# Editing an antibody Fv against a PRC-barrel protein

The binder covers a patch of strands and loops on a PRC-barrel domain-containing protein from Sorangium cellulosum, where small hydrophobic side chains lie among polar and charged ones. All structures and outcomes here are predicted by models, and none has been checked by experiment.

Target: MRLTYEQDVRGHSVVDAEGSVIGEVEQLYLDSESMRLAGLRIKLRSEAAEVLGVQHGLFRAGFLDVPAEAIQSLGQAVVLRIQARTLLTPPVSGRPGSPS

Starting Fv: VH: QVQLVQSGSELKKPGASVKVSCKASEYTYTNYLMNWVKQAPGQGFEWMGWIITSNGVPTYAQGFTGRFVFSLDTSVSTAYLQISSLKAEDTATYYCANTLRGALYYWGQGTTVTVSS VL: DVVMTQTPPSLPVNPGEPASISCRSSQSLDYPYTPTLLHWYLQKPGQSPQLLIYKVSNRASGVPDRFSGSGSGTDFTLKISWVEAEDVGVYFCSQSSVLSNTFGGGTKLEIK

Computed backbone of the complex, before any changes:
């Protein structure tokens, strides 16, 4: 088990499976029952928010929540195992608990 | 269309340093990964890592974590590869390439570094 | 690391005939909700590599439709419906899972 501090992840760039730099980590989510990482809140770059259709503006950032199972690594950059667009399309049912 | 133009080939002695440049033409520089790839003479490719063009954060492949440094000059849309303490096995052609759709989509023309006594 | 094994290493072909190149990965490249990041490149003599096919079967811009890619799991194929003189060079497959790239050893396509 490797431990990392939340402050060592916040502000890190987030890159999706296709190499798109979509934003940076804003916040971590914990599952209050299991005490495990549940996911990340990503502050999107304005260009990425436009492409993904996420509401944003000059004075209001766009955000995207990423479930923990979509995260490949939490290094100097956060690498996702999925395309960012996949998080906006509900998956085919059979896996409860995924945010969409 | 993206064009990546690299600096000219270099002849170096062991122990010297070299700095290869890769200038990106037109477009937004800040939205992709710039990769570096090594091709030794008569051989295939080794991926060396990438640098995030928006903030200069590098990721190095295993085997390239010592004498190899990636950097940027965003004012001129240029990425750099610096190799210090050159060894004979560093003789290769080095390519920059950007990631699009998961692939190394656009490639520079290559820069040949020859390390010879 | 994911090891990519290409066959054949050399492929002499008559002009106008089909060609087929095989690429095998040491582990499956298929994962749920994940694109299959298997790509094909061509390095013509004296040139830098160029992307031919990305994500198994998608042709890059400007690539003729006589090039096609297929496969899944650990087994992938590049096909050329008919070979032309300009197709001479070394073909490489690669995988880019987690944006870490590994390449096959290459297939040198030659005109007989």

Numbering runs sequentially along each chain. Binder residues are marked VH or VL, and unmarked residues are the target's. Each mutant is made from and compared with the incumbent, the best design so far.

## VH p.Leu33Trp + p.Leu100Phe

Does VH p.Leu33Trp + p.Leu100Phe hurt or help binding?

It is predicted to hurt badly. In the starting design VH Leu33 rests on Val15 and VH Leu100 grazes Glu18, but the mutant cannot be placed reliably on the target. The rings may be too bulky, though neither is tried alone.

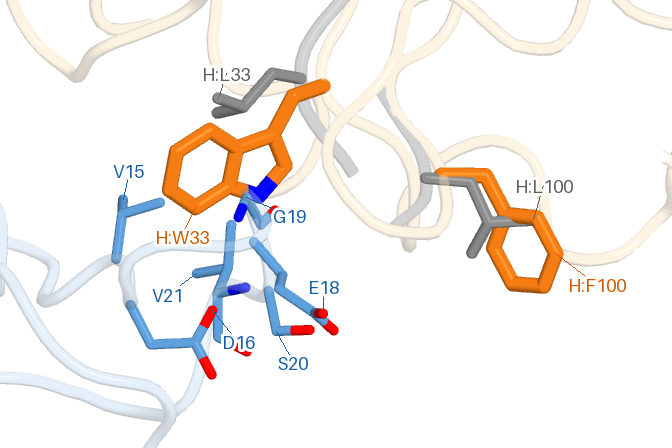
VH p.Leu33Trp + p.Leu100Phe laid onto the earlier pose near Val15 and Glu18, with old side chains gray, new ones orange and target residues blue. Only one of the repeated predictions is pictured each time, with dashes for its possible hydrogen bonds; the text goes by what most predictions agree on, which may be fewer bonds.

## VH p.Arg101His + p.Gly102Lys + VL p.Pro35Asn + p.Val98Tyr

What do these four edits mean for target engagement?

Engagement is expected to be far weaker. In the incumbent, VH Gly102 makes a backbone hydrogen bond with Glu18, which VH Arg101 brushes. VL Pro35 meets Ala17 and Gln83, and VL Val98 meets Gln72. No dependable binding mode emerges for the mutant, so the cause stays open.

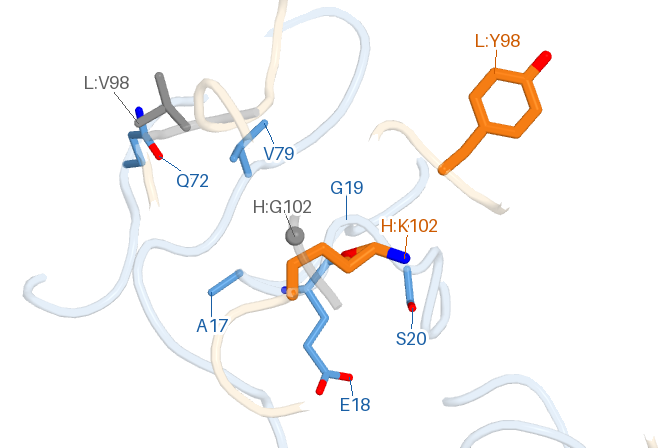
VH p.Gly102Lys and VL p.Val98Tyr with Glu18, Gln72 and their neighbors.

## VH p.Pro58Thr + VL p.Leu37Phe

Is VH p.Pro58Thr + VL p.Leu37Phe a better binder than the incumbent?

Yes, it is predicted to be better, and both edits carry forward. VL Leu37 hardly reaches Ala17, whereas VL Phe37 lies against Ala17 and Glu18, plausibly because its broad ring fills a gap. VH 58 makes no lasting contact either way, but could still contribute. VL Leu99 gains Val79, while VL Thr34 loses its hydrogen bond to Arg81.

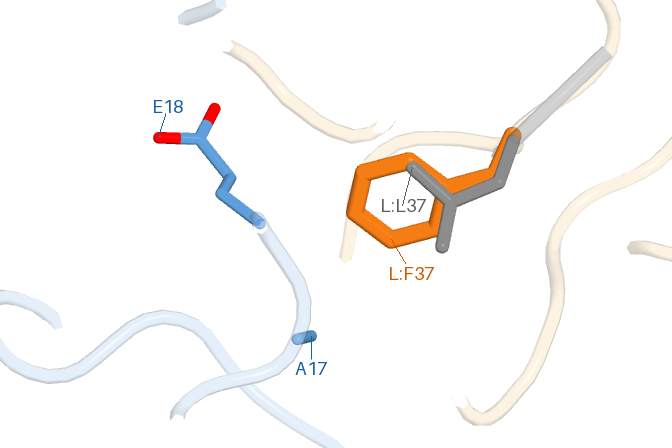
VL p.Leu37Phe beside Ala17 and Glu18.

## VH p.Asn31Trp + VL p.Tyr31Ser

Does VH p.Asn31Trp + VL p.Tyr31Ser help or hurt?

It hurts predicted binding. VH Trp31 keeps the asparagine's contact with Arg45 and adds Val21, while little VL Ser31 gives up the tyrosine's contacts with Arg81 and Ile82. VL Tyr33 picks up Ile82 instead. The trade is unfavorable overall, but either edit could be responsible.

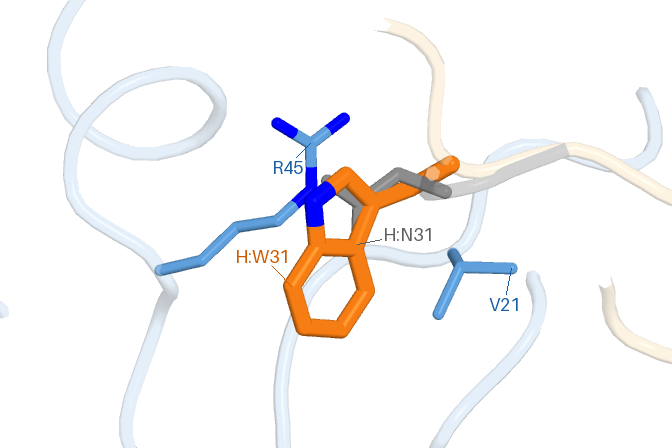
VH p.Asn31Trp beside Val21 and Arg45.

## VH p.Leu33Pro + VL p.Phe37Trp

How does VH p.Leu33Pro + VL p.Phe37Trp affect engagement?

It probably weakens engagement greatly. The incumbent sets VH Leu33 against Val15 and Gly19, and VL Phe37 against Ala17 and Glu18, but the mutant's placement is uncertain. Proline may distort the backbone, or tryptophan may crowd its site. Both replacements of VH Leu33 accompany a lost pose, hinting that leucine fits closely.

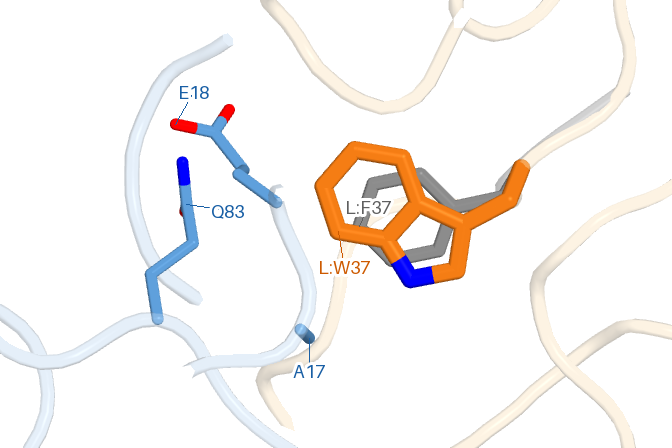
VL p.Phe37Trp laid onto the earlier pose, near Ala17, Glu18 and Gln83.

## VL p.Tyr31Arg + p.Asn101Lys

Does VL p.Tyr31Arg + p.Asn101Lys bind better than the incumbent?

Yes, by prediction, and it becomes the incumbent. VL Arg31 abandons the tyrosine's contacts with Arg81 and Ile82 and only skims Gln72. VL 101 has no stable contact before or after. The pose shifts, however: VH Tyr29 settles against Ser20 and Val21, bonding to the latter's backbone, while VH Trp50 leaves Ala77. The gain may come from this repositioning.

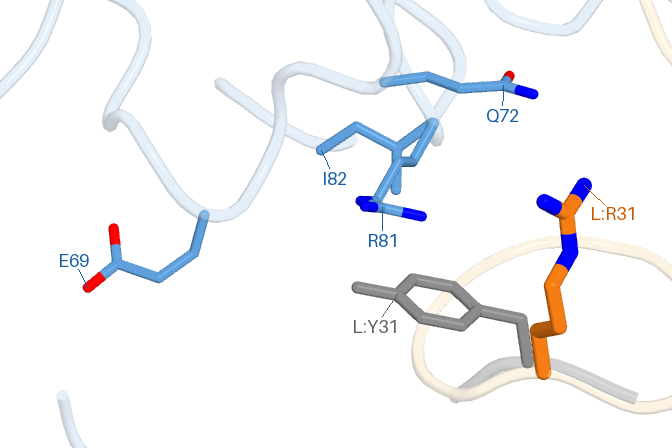
VL p.Tyr31Arg with Glu69, Gln72, Arg81 and Ile82.

## VH p.Tyr29Gln + p.Thr99Val + VL p.Arg31Lys + p.Pro35Ile

Do these four edits hurt or help?

They hurt severely in the model. VH Tyr29 spans Ser20 to Ile22 plus Glu47, Ala48 and Val51, and VH Gln29 holds none of these. VH Tyr32 also leaves Val21 and Arg45. VH Val99 grazes Glu18 and Gly19 as threonine did, VL Lys31 loses a faint touch on Gln72, and VL Ile35 finds Pro99. No edit can be singled out.

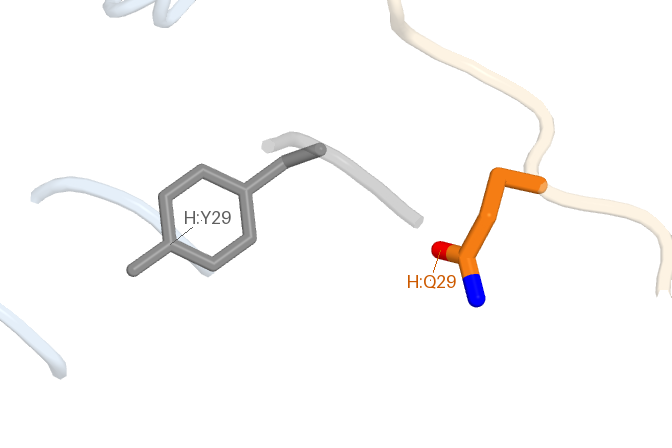
VH p.Tyr29Gln, with the old binder laid onto the new pose and no target residue near enough to draw.

## VH p.Ile52Leu + p.Asn55Tyr + VL p.Tyr33Asp + p.Phe37Trp

What happens to engagement with this set of edits?

It is predicted to fall sharply. VL Tyr33 lies against Pro91, Gly97 and Ser98, whereas VL Asp33 makes only glancing contacts. VH Tyr55 hydrogen-bonds to Glu24 in place of the asparagine's Ser13, and VH Tyr29 leaves Val21. VH Leu52 retains Val21, and VL Trp37 keeps Ala17 and Glu18 while adding Gln83. Losing the ring at VL 33 or the Ser13 bond may be costly.

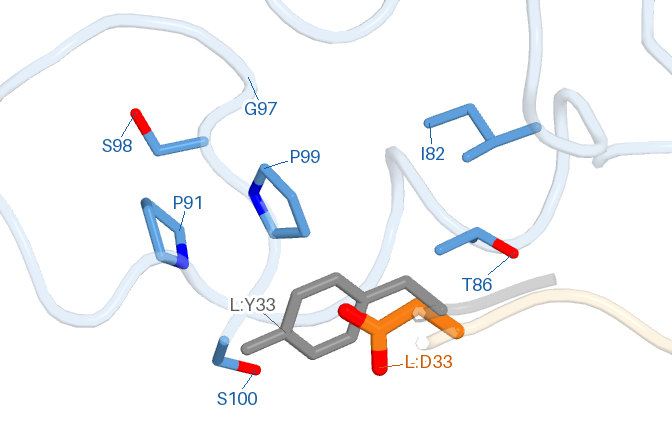
VL p.Tyr33Asp with Ile82, Thr86, Pro91 and Gly97 to Ser100.

## VH p.Val57Met + p.Gly102Phe

Is VH p.Val57Met + p.Gly102Phe the better binder?

No, it is predicted to be much poorer. The incumbent has VH Val57 against Gln76 and VH Gly102 bonded to the Glu18 backbone, but the mutant finds no trustworthy pose. Glycine lets backbones approach closely, so a ring here may obstruct, though the methionine could also matter.

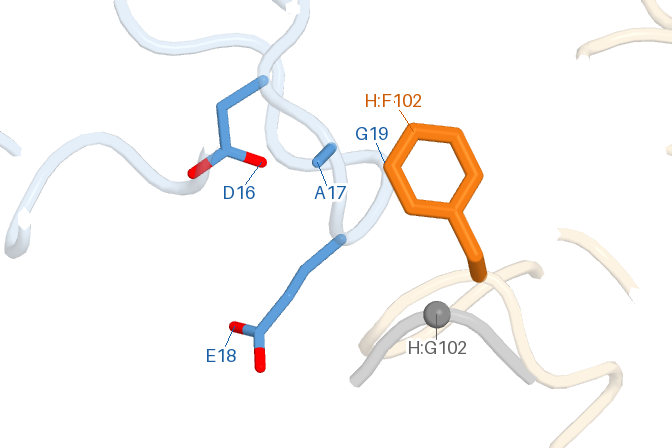
VH p.Gly102Phe laid onto the earlier pose, beside Asp16 to Gly19.

## VH p.Tyr29Phe + VL p.Leu99Val

Is binding helped or hurt by VH p.Tyr29Phe + VL p.Leu99Val?

Predicted binding is badly hurt. VH Phe29 lacks only a hydroxyl yet keeps none of the tyrosine's contacts. Its loop rearranges, with VH Thr30 and VH Asn31 bonding to Arg45 as VH Tyr32 lets go. The shorter VL Val99 loses Val79 and just brushes Gln72, so lost hydrophobic reach may contribute.

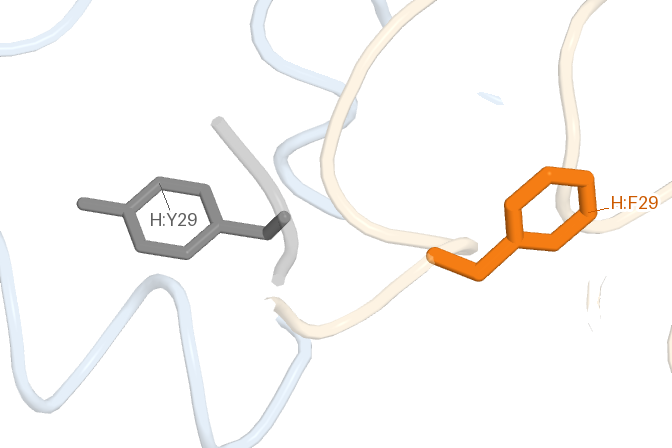
VH p.Tyr29Phe, with the old binder laid onto the new pose and no target residue within drawing range.

## VL p.Arg31Asn + p.Lys101Ser

What does VL p.Arg31Asn + p.Lys101Ser do to engagement?

Much weaker engagement is expected. Only the arginine's light touch on Gln72 is lost directly, and VL 101 still has no stable partner. Elsewhere VL Val98 moves from Val15 and Ala17 to Gln72, and VL Thr34 loses the Arg81 bond it had regained. Local contacts explain little, so the basic pair may act indirectly on the pose.

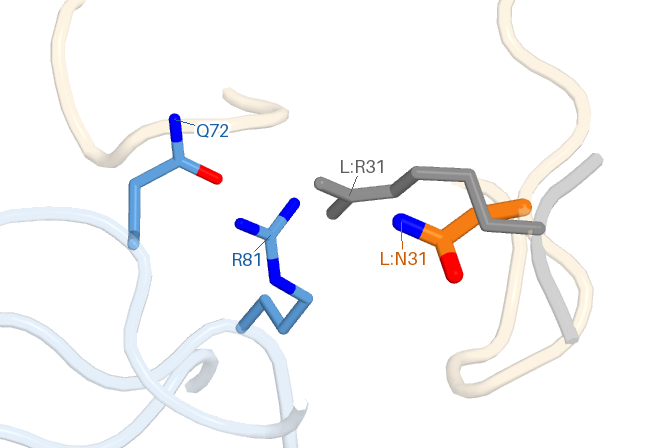
VL p.Arg31Asn with Gln72 and Arg81.

## VH p.Tyr29Gly + VL p.Thr34Glu

Does VH p.Tyr29Gly + VL p.Thr34Glu outbind the incumbent?

No, they are predicted to be on par, and the incumbent stays. VH Gly29 loses all the tyrosine's contacts. VL Glu34 keeps Ile82 and trades the threonine's Arg81 bond for hydrogen bonds to Gln83 and Thr86. These may offset the loss, or VH Tyr29 may matter less than its footprint suggests.

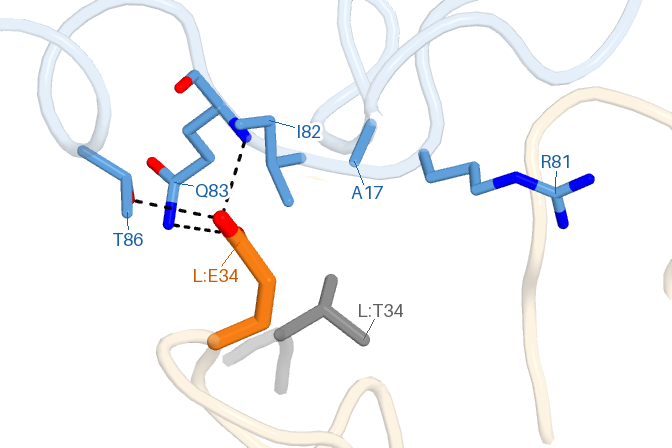
VL p.Thr34Glu among Arg81, Ile82, Gln83 and Thr86.

## VH p.Gly102Asp + VL p.Lys55Arg

Does VH p.Gly102Asp + VL p.Lys55Arg hurt or help?

It hurts heavily, by prediction. Both original residues hold Glu18, VH Gly102 through its backbone and VL Lys55 through a salt bridge, and the mutant cannot be positioned with any certainty. Aspartate would add bulk and negative charge beside a glutamate, while arginine preserves charge but may alter the geometry.

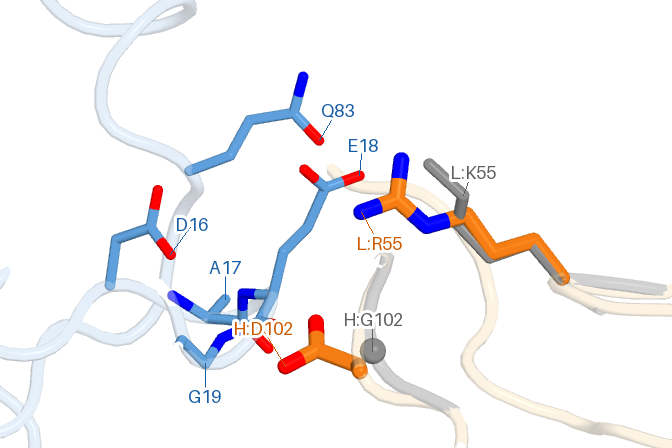
VH p.Gly102Asp + VL p.Lys55Arg laid onto the earlier pose, near Asp16 to Gly19 and Gln83.

## VH p.Leu100Gln + VL p.Pro35Asp + p.Ala60Phe + p.Ser97Glu

How does engagement respond to these four edits?

It is probably stronger, and all four carry forward. Where VL Pro35 merely skims Gln83, VL Asp35 hydrogen-bonds to it and forms a salt bridge with Arg85, despite the like charge of Glu18 nearby. VH Gln100, VL Phe60 and VL Glu97 make no lasting contacts, so the aspartate is the likeliest contributor, though it is not isolated. The gain comes even as VH Tyr29 leaves Ser20 and Val21.

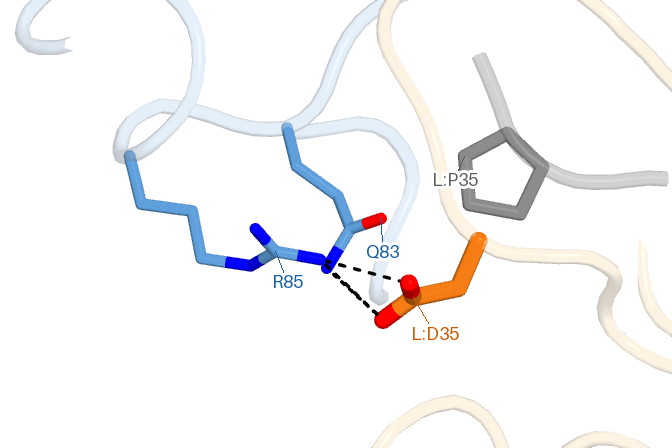
VL p.Pro35Asp with Gln83 and Arg85.

## VH p.Arg101Lys + p.Gly102Val

Is VH p.Arg101Lys + p.Gly102Val a better binder than the incumbent?

No, it is predicted to be poorer. Both new side chains press on Glu18 and the backbone hydrogen bond survives, but VH Thr99 loses Gly19. VH 102 can evidently take a side chain without losing the pose, although the bulk may nudge the loop outward.

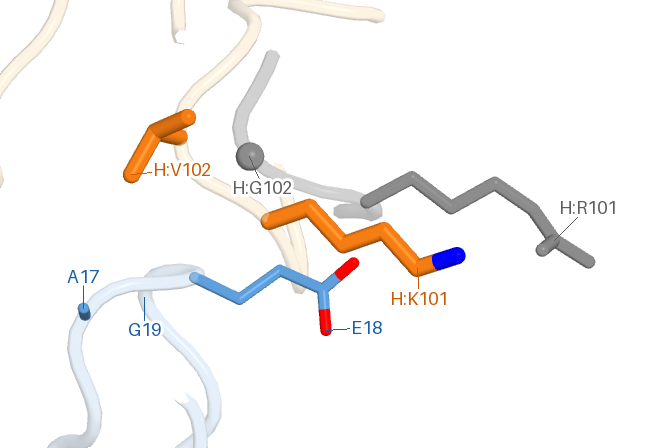
VH p.Arg101Lys + p.Gly102Val beside Ala17, Glu18 and Gly19.

## What does this target want from a binder?

The best design is predicted to bind far better than the start, with a confidently modelled interface. It carries VH p.Pro58Thr + p.Leu100Gln and VL p.Tyr31Arg + p.Pro35Asp + p.Leu37Phe + p.Ala60Phe + p.Ser97Glu + p.Asn101Lys.

Final Fv: VH: QVQLVQSGSELKKPGASVKVSCKASEYTYTNYLMNWVKQAPGQGFEWMGWIITSNGVTTYAQGFTGRFVFSLDTSVSTAYLQISSLKAEDTATYYCANTQRGALYYWGQGTTVTVSS VL: DVVMTQTPPSLPVNPGEPASISCRSSQSLDRPYTDTFLHWYLQKPGQSPQLLIYKVSNRFSGVPDRFSGSGSGTDFTLKISWVEAEDVGVYFCSQSEVLSKTFGGGTKLEIK

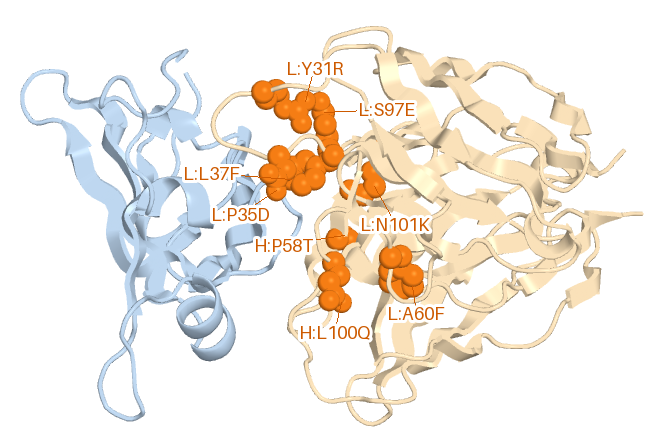
The final complex, with the target pale blue, the binder pale orange and side chains that differ from the start as orange spheres.

The predictions favor a close grip on the Ala17 to Gly19 loop: glycine at VH 102 against the Glu18 backbone, lysine at VL 55 for its charge, and phenylalanine at VL 37 alongside. Val15, Val21 and Val79 suit aliphatic partners, supplied by VH Leu33, VL Val98 and VL Leu99. Toward the edges, VH Asn55 bonds to Ser13, VH Trp50 and VH Val57 cover Ala77, and VL Tyr33 covers Ile82 and Thr86.

Around Gln83 and Arg85, the predictions favor hydrogen-bonding and acidic side chains, as with VL Thr34 and VL Asp35. They also favor keeping VL Arg31 and VL Lys101 together, for reasons direct contacts do not reveal.

They disfavor adding a side chain at VH 102, putting tryptophan or proline at VH 33, and shortening VL Leu99 or VL Tyr33. Every such edit comes with others, so these cautions remain inferences.